The target is a DUF1289 domain-containing protein from Verrucomicrobiaceae.

Target sequence: MSASNTNWVCFVCRTSRREPKTSKCIPTCHDCGAECYHIGSKVEVPKREAVKEWRELQAECQRRLDAWREGRQLWRVQRQHFLEKEIARMEALPLNKNRTQKIRELQGELARLLEL

Starting binder, a 72-residue minibinder: SRYYEQIMANLFADNPEAFEKKEDINYVVDFYDKKGNPILGVFAKDKNSAKYFGKIFMDFDDEISSFKIEKI

Every structure and every outcome below is computed, and no experiment has yet checked any of them.

Problem: The starting design is the current lead. The first round puts methionine in place of Val42 on strand 2, alanine in place of Ser49 and glutamate in place of Asp59, both on helix 2. What do these edits do?

Solution: Almost nothing; the variant ranks level with the current lead, which stays. Val42 and Ser49 have no steady contact with the target, and neither do their replacements. Glu59 only grazes the target's Thr22. Elsewhere, binder Asp14 gains a salt bridge with target Lys42 and Phe57 comes to rest on Trp68, yet the ranking does not move. Edits this far from the target probably have little to change.

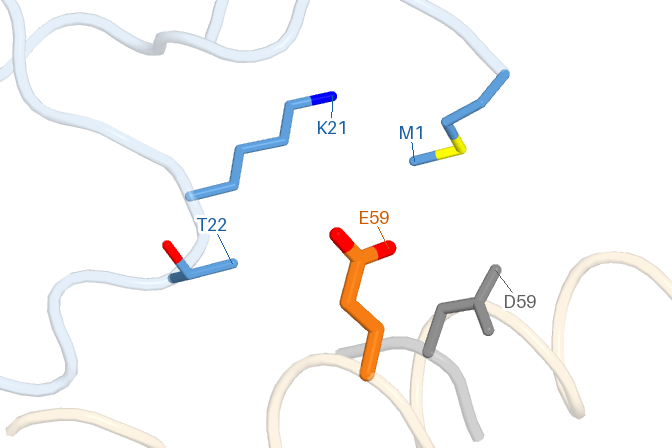
Glutamate in place of binder Asp59, with target residues Met1, Lys21 and Thr22; the old side chain is gray, the new one orange and the target blue. These views use one predicted model apiece and draw its polar contacts as dashes; the text goes by what most predictions agree on, which may be fewer bonds.

Problem: Two edits now fall on helix 1, phenylalanine in place of Tyr3 and lysine in place of Glu5, and one on strand 2, leucine in place of Ile39. Can the interface absorb them?

Solution: In the model it cannot. The variant ranks far lower, with no trustworthy placement on the target, and the current lead stays. In that lead, Tyr3 packs against the target's Trp8, Lys24, Cys25 and Ile26, and its side chain hydrogen-bonds to the backbone of Lys21. Glu5 lies on Leu65 and Trp68 and forms a salt bridge with Arg69. Ile39 makes only slight contact. Lysine would set a positive charge against Arg69, a likely problem, though the round cannot separate the three edits.

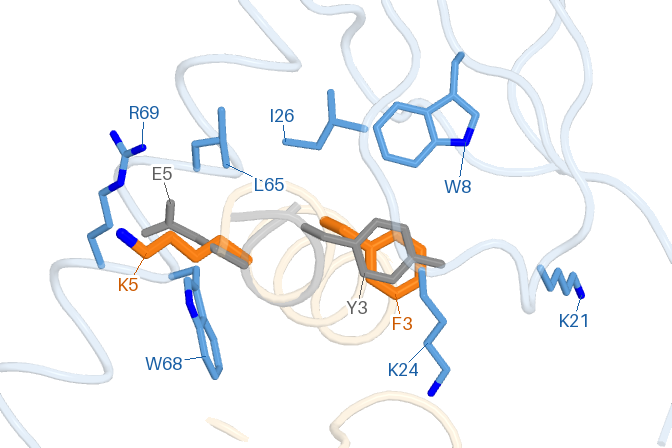
Phenylalanine in place of Tyr3 and lysine in place of Glu5, laid onto the earlier design's pose, with target residues including Trp8, Lys21, Trp68 and Arg69.

Problem: Next come leucine in place of Lys35 and glutamate in place of Asn37, both in a loop, and leucine in place of Phe60 on helix 2. Does a new charge in the loop help?

Solution: Not noticeably. The variant performs about as well in silico as the current lead, which is kept. Asn37 hydrogen-bonds to the target's Arg112, and Glu37 replaces that with a salt bridge. Meanwhile Lys35 gives up a faint touch on Arg112, and residue 60 trades its packing on target Lys21 for a light brush with Lys24. The gain and the small losses may simply offset each other.

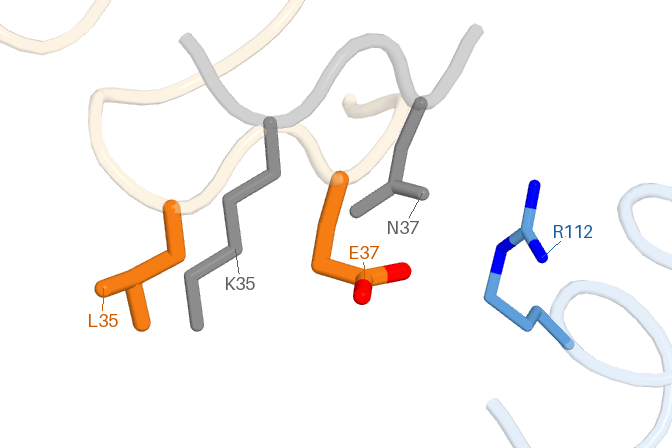
Glutamate in place of Asn37 and leucine in place of Lys35, near target residue Arg112.

Problem: Aspartate takes the place of Tyr4 and tryptophan that of Glu5, both on helix 1, while tryptophan also replaces Pro38 in a loop. Do two large aromatic side chains find room?

Solution: The modelled interface deteriorates badly, to the point that no binding pose can be trusted, and the current lead stands. Tyr4 has no steady contact to lose. Glu5 has its salt bridge with Arg69, which tryptophan cannot form, and Pro38 packs on the target's Trp75 and Glu109. Losing the negative charge at position 5 is a plausible cause, but the three edits came together.

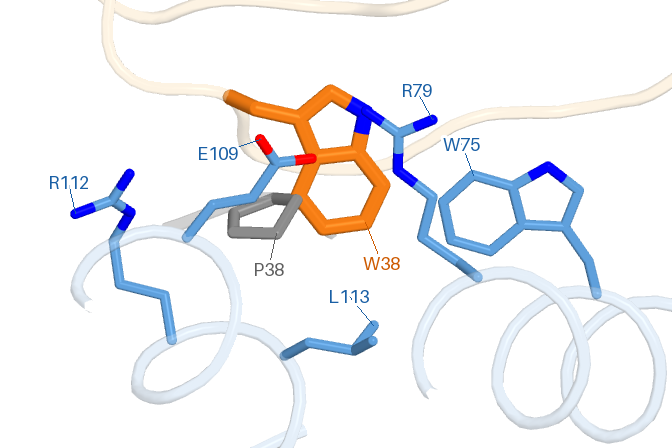
Tryptophan in place of Pro38, with target residues Trp75, Arg79, Glu109, Arg112 and Leu113.

Problem: This round places serine for Asn10 on helix 1, isoleucine for Pro38 in the loop, and leucine for Phe43 on strand 2. What do these more compact or reshaped side chains do?

Solution: The variant outperforms the current lead in silico and replaces it. Ser10 keeps the hydrogen bonds to the target's His38, including its backbone, but gives up Asn10's contacts with Arg64 and Ile39. Ile38 keeps Trp75 and Glu109 and adds Arg79. Leu43 packs on Leu74 and Trp75, where Phe43 had no steady contact. Binder Lys22 also reaches Leu74, Asp30 hydrogen-bonds to Trp75, and Val42 packs on Trp68. The added nonpolar packing may account for the gain, which belongs to the three edits jointly.

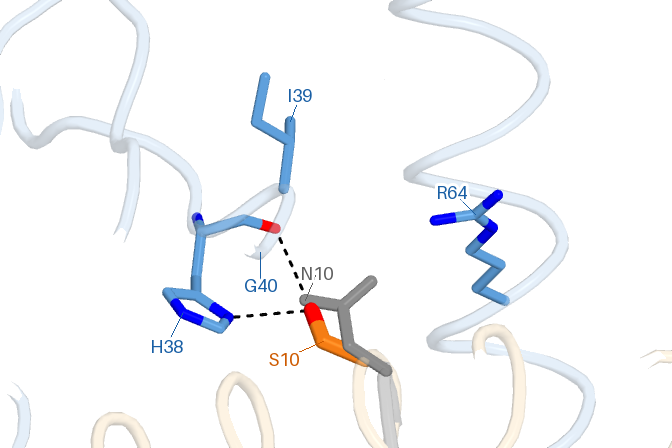
Serine in place of Asn10, with target residues His38, Ile39, Gly40 and Arg64.

Problem: On the new lead, tyrosine replaces Phe12 and aspartate replaces Ala13, both on helix 1, and glutamate replaces Asp30 on strand 1. Are such close relatives tolerated?

Solution: As a set, no. The variant ranks far lower and the model loses confidence in where the binder sits, so the current lead remains. There, Phe12 packs on the target's Trp68, Ala13 on Arg64, and Asp30 combines a hydrogen bond to Trp75 with a salt bridge to Arg79. A negative charge near Arg64 looks reasonable on paper, and the contacts do not show which edit does the harm.

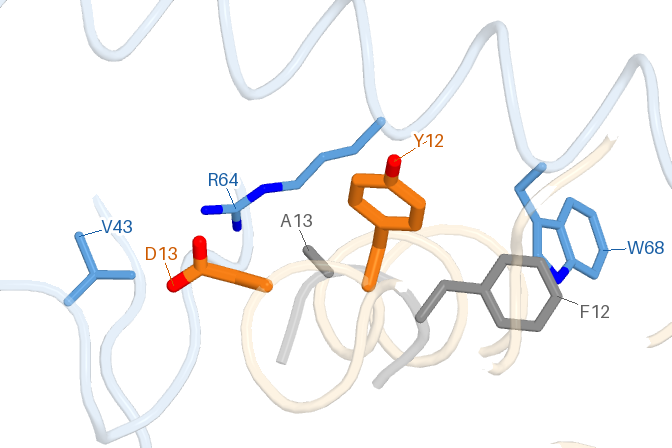
Aspartate in place of Ala13 and tyrosine in place of Phe12, with target residues Val43, Arg64 and Trp68.

Problem: Glutamine goes in for Glu5 and leucine for Phe12 on helix 1, and lysine for Asp30 on strand 1. How much do the charges matter?

Solution: The variant underperforms heavily in silico, without a dependable pose, and the current lead holds. Glu5 and Asp30 had formed salt bridges with the target's Arg69 and Arg79, while Phe12 packed on Trp68. Glutamine is neutral and lysine is positive, so the likely trouble is charge lost, or even reversed, opposite two arginines. The leucine edit could contribute too.

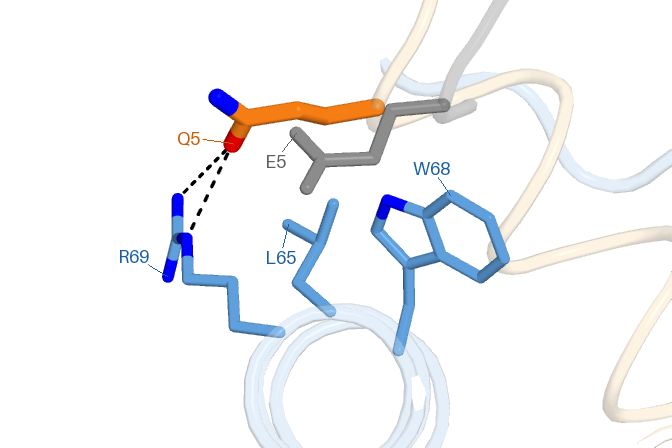
Glutamine in place of Glu5, with target residues Leu65, Trp68 and Arg69.

Problem: Tryptophan again replaces Glu5, this time alongside valine for Leu40 on strand 2 and valine for Phe57 on helix 2. Does tryptophan fare better in this company?

Solution: It does not. The modelled interface deteriorates sharply, no placement is reliable, and the current lead is unchanged. Glu5 again has its salt bridge with Arg69 at stake, Phe57 its packing on Trp68, and Leu40 only light touches on Arg72 and Trp75. Tryptophan carries no charge to pair with Arg69, which may be the main cost, although valine also removes an aromatic ring at position 57.

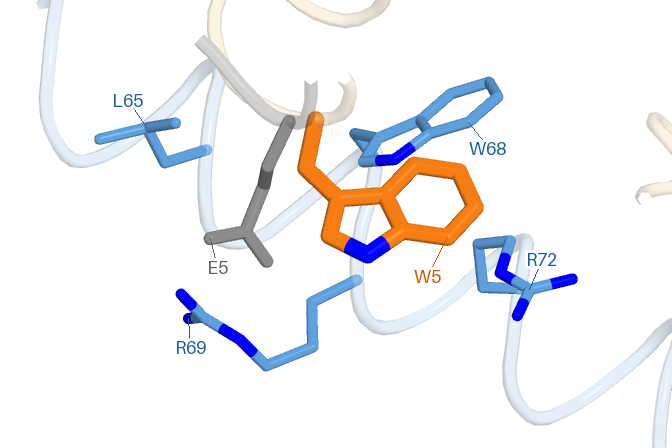
Tryptophan in place of Glu5, with target residues Leu65, Trp68, Arg69 and Arg72.

Problem: Valine takes over from both Tyr3 and Met8 on helix 1, and tyrosine from Phe57 on helix 2. What follows from trimming the helix?

Solution: A much lower rank, again with no pose to rely on; the current lead stays. Tyr3 covers the target's Trp8, Lys24, Cys25 and Ile26, while Met8 and Phe57 both pack on Trp68. Valine is much smaller than tyrosine and shorter than methionine, so it probably leaves part of this surface uncovered. Which edit costs most is not resolved.

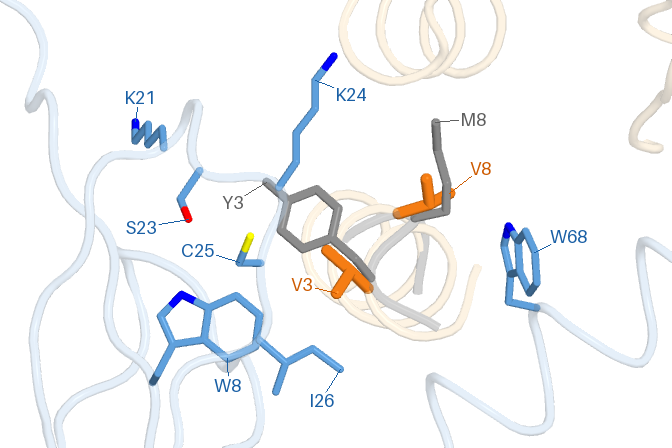
Valine in place of Tyr3 and of Met8, with target residues including Trp8, Lys24, Ile26 and Trp68.

Problem: Three small changes follow: asparagine for Asp14 on helix 1, valine for Ile38 in the loop, and alanine for Gly41 on strand 2. Do they pass unnoticed?

Solution: Far from it. The variant ranks far lower and the binder has no settled position, so the current lead carries on. Before the edits, Asp14 packs on the target's Lys42, Ile38 on Trp75, Arg79 and Glu109, and Gly41 just grazes Trp75. Each change is slight, and these contacts do not explain so large a drop.

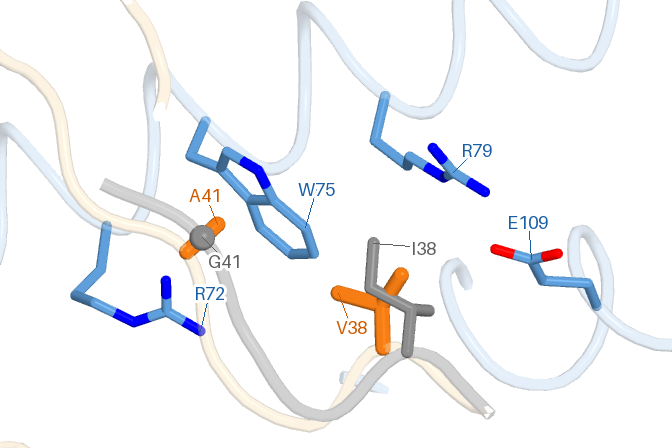
Valine in place of Ile38 and alanine in place of Gly41, laid onto the earlier design's pose, with target residues Arg72, Trp75, Arg79 and Glu109.

Problem: Asparagine replaces Asp30 on strand 1 and Leu40 on strand 2, and methionine replaces Val42, also on strand 2. Is it wise to give up the charge at position 30?

Solution: In this combination, yes: the variant ranks higher and becomes the current lead. Asn30 keeps the hydrogen bond to the target's Trp75 but not the salt bridge with Arg79. Asn40 hydrogen-bonds to Arg72, which Leu40 only grazed, and Met42 still packs on Trp68, now joined by Tyr4. Asp14 drops its packing on Lys42, and Ile38 its contact with Arg79. A polar side chain facing Arg72 may help, but the edits are not isolated.

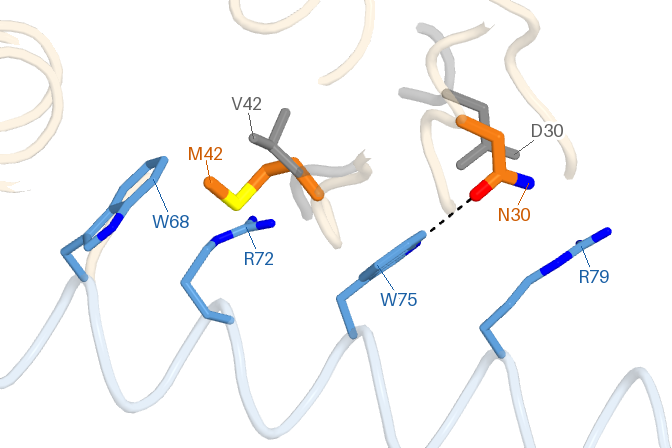
Asparagine in place of Asp30 and methionine in place of Val42, with target residues Trp68, Arg72, Trp75 and Arg79.

Problem: Isoleucine replaces Met8 on helix 1, glutamine replaces Asn37 in the loop, and aspartate replaces Asn40 on strand 2. Should a full charge opposite Arg72 improve on an amide?

Solution: The prediction says otherwise. The variant ranks far lower, and the current lead is kept. Yet Asp40 does form a salt bridge with the target's Arg72, Ile8 still packs on Trp68, Gln37 packs on Arg112, and Met42 adds Gly71. What disappears is Tyr4's packing on Trp68 and the hydrogen bond from Gly41's backbone to Arg72. Those losses point the right way but hardly explain the size of the fall.

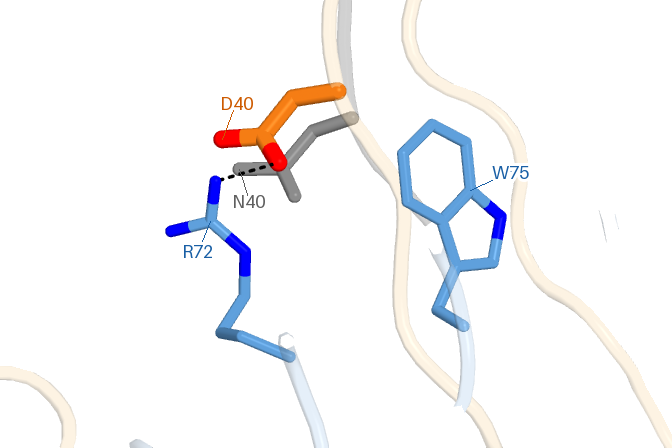
Aspartate in place of Asn40, with target residues Arg72 and Trp75.

Problem: Proline returns in place of Ile38 in the loop, while on strand 2 alanine replaces Met42 and phenylalanine replaces Leu43. Can the strand manage without its methionine?

Solution: The modelled interface deteriorates greatly, and the current lead stays. Pro38 keeps the target's Trp75 and Glu109 and adds Leu113. Phe43 holds Trp75 and Gln78 but lets go of Leu74. Ala42 loses Trp68, probably because it is too short. Ser10 no longer packs on His38. New contacts, from Phe19 to Trp68 and from binder Asn30 and Glu70 to Arg79, do not make up the difference.

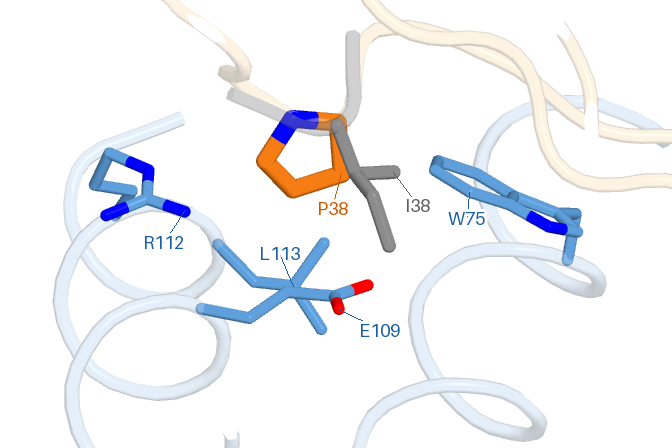
Proline in place of Ile38, with the old binder laid onto the new pose and target residues Trp75, Glu109, Arg112 and Leu113.

Problem: Asparagine comes back in place of Ser10 on helix 1, arginine replaces Lys22 in a loop, and lysine replaces Leu43 on strand 2. Is the reversal at position 10 harmless here?

Solution: The set as a whole is not. It ranks far lower, with no confident placement, and the current lead remains. Ser10 hydrogen-bonds to the target's His38 and packs on it, Lys22 scarcely meets Leu74, and Leu43 packs on Leu74, Trp75 and Gln78. A charged lysine is a poor match for that largely nonpolar patch, a likely cause, since the starting design carried Asn10 with a confident contact set.

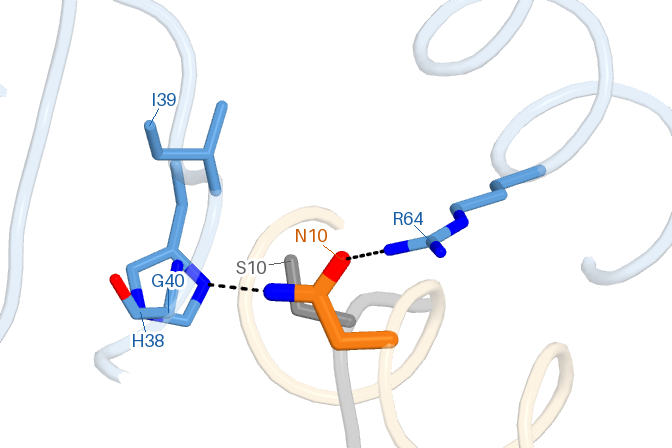
Asparagine in place of Ser10, with target residues His38, Ile39, Gly40 and Arg64.

Problem: Phenylalanine replaces Ile7 on helix 1, isoleucine replaces Phe19 in a loop, and serine replaces Asn30 on strand 1. What does this reshuffling cost?

Solution: A great deal: the variant underperforms the current lead by a wide margin in silico, and the lead stands. Phe7 keeps the target's His38 but exchanges Trp8 for Lys21. Ile19 loses Ala67, and Ser30 merely skims Trp75 and Arg79, without Asn30's hydrogen bond. Tyr4 and Met42 both leave Trp68, and Ser10 stops packing on His38. One new salt bridge, from binder Glu70 to Arg79, is small compensation. Serine's shorter reach may explain the lost hydrogen bond.

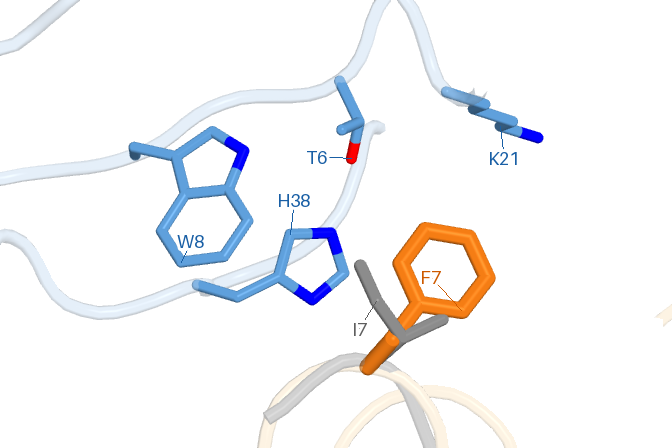
Phenylalanine in place of Ile7, with target residues Thr6, Trp8, Lys21 and His38.

Problem: Lysine replaces Phe12 on helix 1, phenylalanine replaces Val29 on strand 1, and tryptophan replaces Gly41 on strand 2. Is there space for the larger groups?

Solution: Seemingly not. The variant ranks far lower, its pose cannot be trusted, and the current lead is retained. Phe12 packs on the target's Trp68, Val29 lightly meets Trp75, and Gly41 hydrogen-bonds to Arg72 through its backbone. Tryptophan is vastly bulkier than glycine and may crowd that close approach, though swapping Phe12 for a charged lysine could hurt as well.

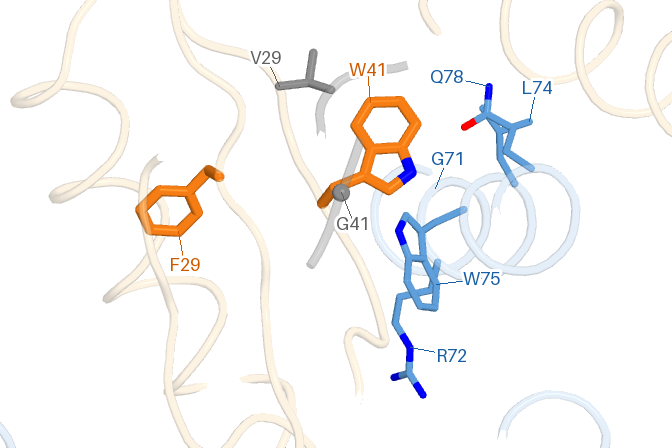
Tryptophan in place of Gly41 and phenylalanine in place of Val29, with target residues Gly71, Arg72, Leu74, Trp75 and Gln78.

Problem: Valine replaces Tyr4 on helix 1 and Phe60 on helix 2, and proline replaces binder Lys21 in a loop. Does losing two aromatic rings weaken the design?

Solution: No, the modelled interface improves, and this variant becomes the current lead. Val4 gives up Tyr4's packing on the target's Trp68, and position 21 touches nothing before or after. Val60 hydrogen-bonds to Lys24 through its backbone. Binder Lys22 now forms a salt bridge with target Glu70, and Asp62 one with Lys24, while Asn40 loses its hydrogen bond to Arg72. The newly paired charges may outweigh the losses, but no single edit can claim the gain.

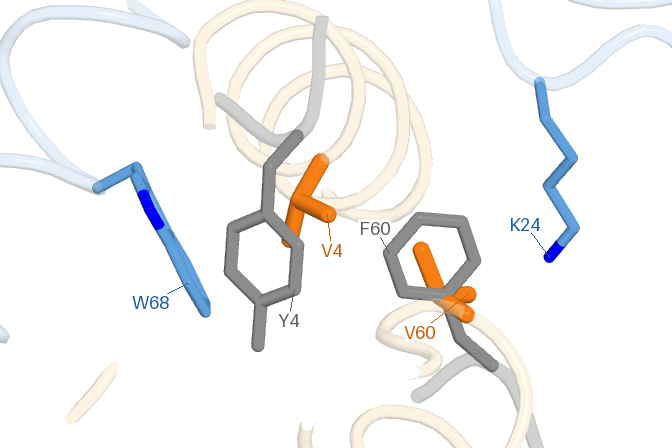
Valine in place of Tyr4 and of Phe60, with target residues Lys24 and Trp68.

Problem: Leucine replaces Tyr3 on helix 1 and Phe57 on helix 2, and tyrosine replaces Asp14 on helix 1. Can leucine stand in for an aromatic residue?

Solution: Not fully. The variant ranks lower, a clear drop but not a collapse, and the current lead stays. Leu3 still packs on the target's Trp8, Lys24 and Ile26, but loses Cys25 and the hydrogen bond to the backbone of Lys21, as leucine has no hydroxyl. Leu57 no longer reaches Trp68, Tyr14 makes only faint contacts, and the salt bridge between Lys22 and Glu70 is gone.

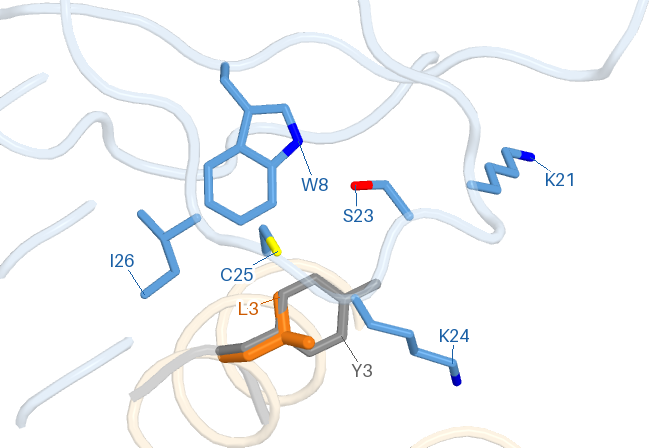
Leucine in place of Tyr3, with target residues Trp8, Lys21, Ser23, Lys24, Cys25 and Ile26.

The best design overall is therefore the one carrying valine at 4 and 60 and proline at 21, on top of the two earlier improvements. It ranks far higher than the starting design, and its predicted interface is confident.

Final binder sequence: SRYVEQIMASLFADNPEAFEPKEDINYVVNFYDKKGNIINGMLAKDKNSAKYFGKIFMDVDDEISSFKIEKI

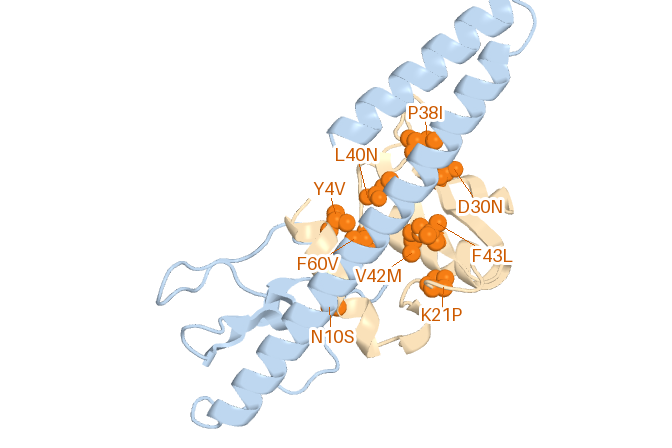
The whole final complex, with the target in pale blue, the binder in pale orange and the side chains that differ from the start as orange spheres.

What does this target want from a binder? The predictions favor a first helix that lies across Trp8, His38 and Trp68. Position 3 appears to need tyrosine, for both ring and hydroxyl: phenylalanine, valine and leucine all came with lower ranks. Position 5 favors glutamate facing Arg69, since lysine, glutamine and tryptophan each accompanied a large drop. Phenylalanine at 12 and 57 and methionine at 8 also look worth keeping around Trp68. Serine suits position 10 beside His38, though asparagine served in the starting design.

On the strand side, the favored choices are isoleucine at 38 and leucine at 43 for the Trp75 surface, asparagine at 30 to hydrogen-bond with Trp75, and glycine at 41, whose backbone meets Arg72. At the edges, opposite charges help hold the model together: Arg2 with Glu35, Glu20 with Arg72, Lys22 with Glu70, and Asp62 with Lys24. The predictions advise against placing positive charge near Arg69 or Arg79, or bulk at Gly41. They also warn that an added salt bridge need not raise the rank, as positions 37 and 40 show. Because edits always came in threes, each of these preferences is a lead to test singly.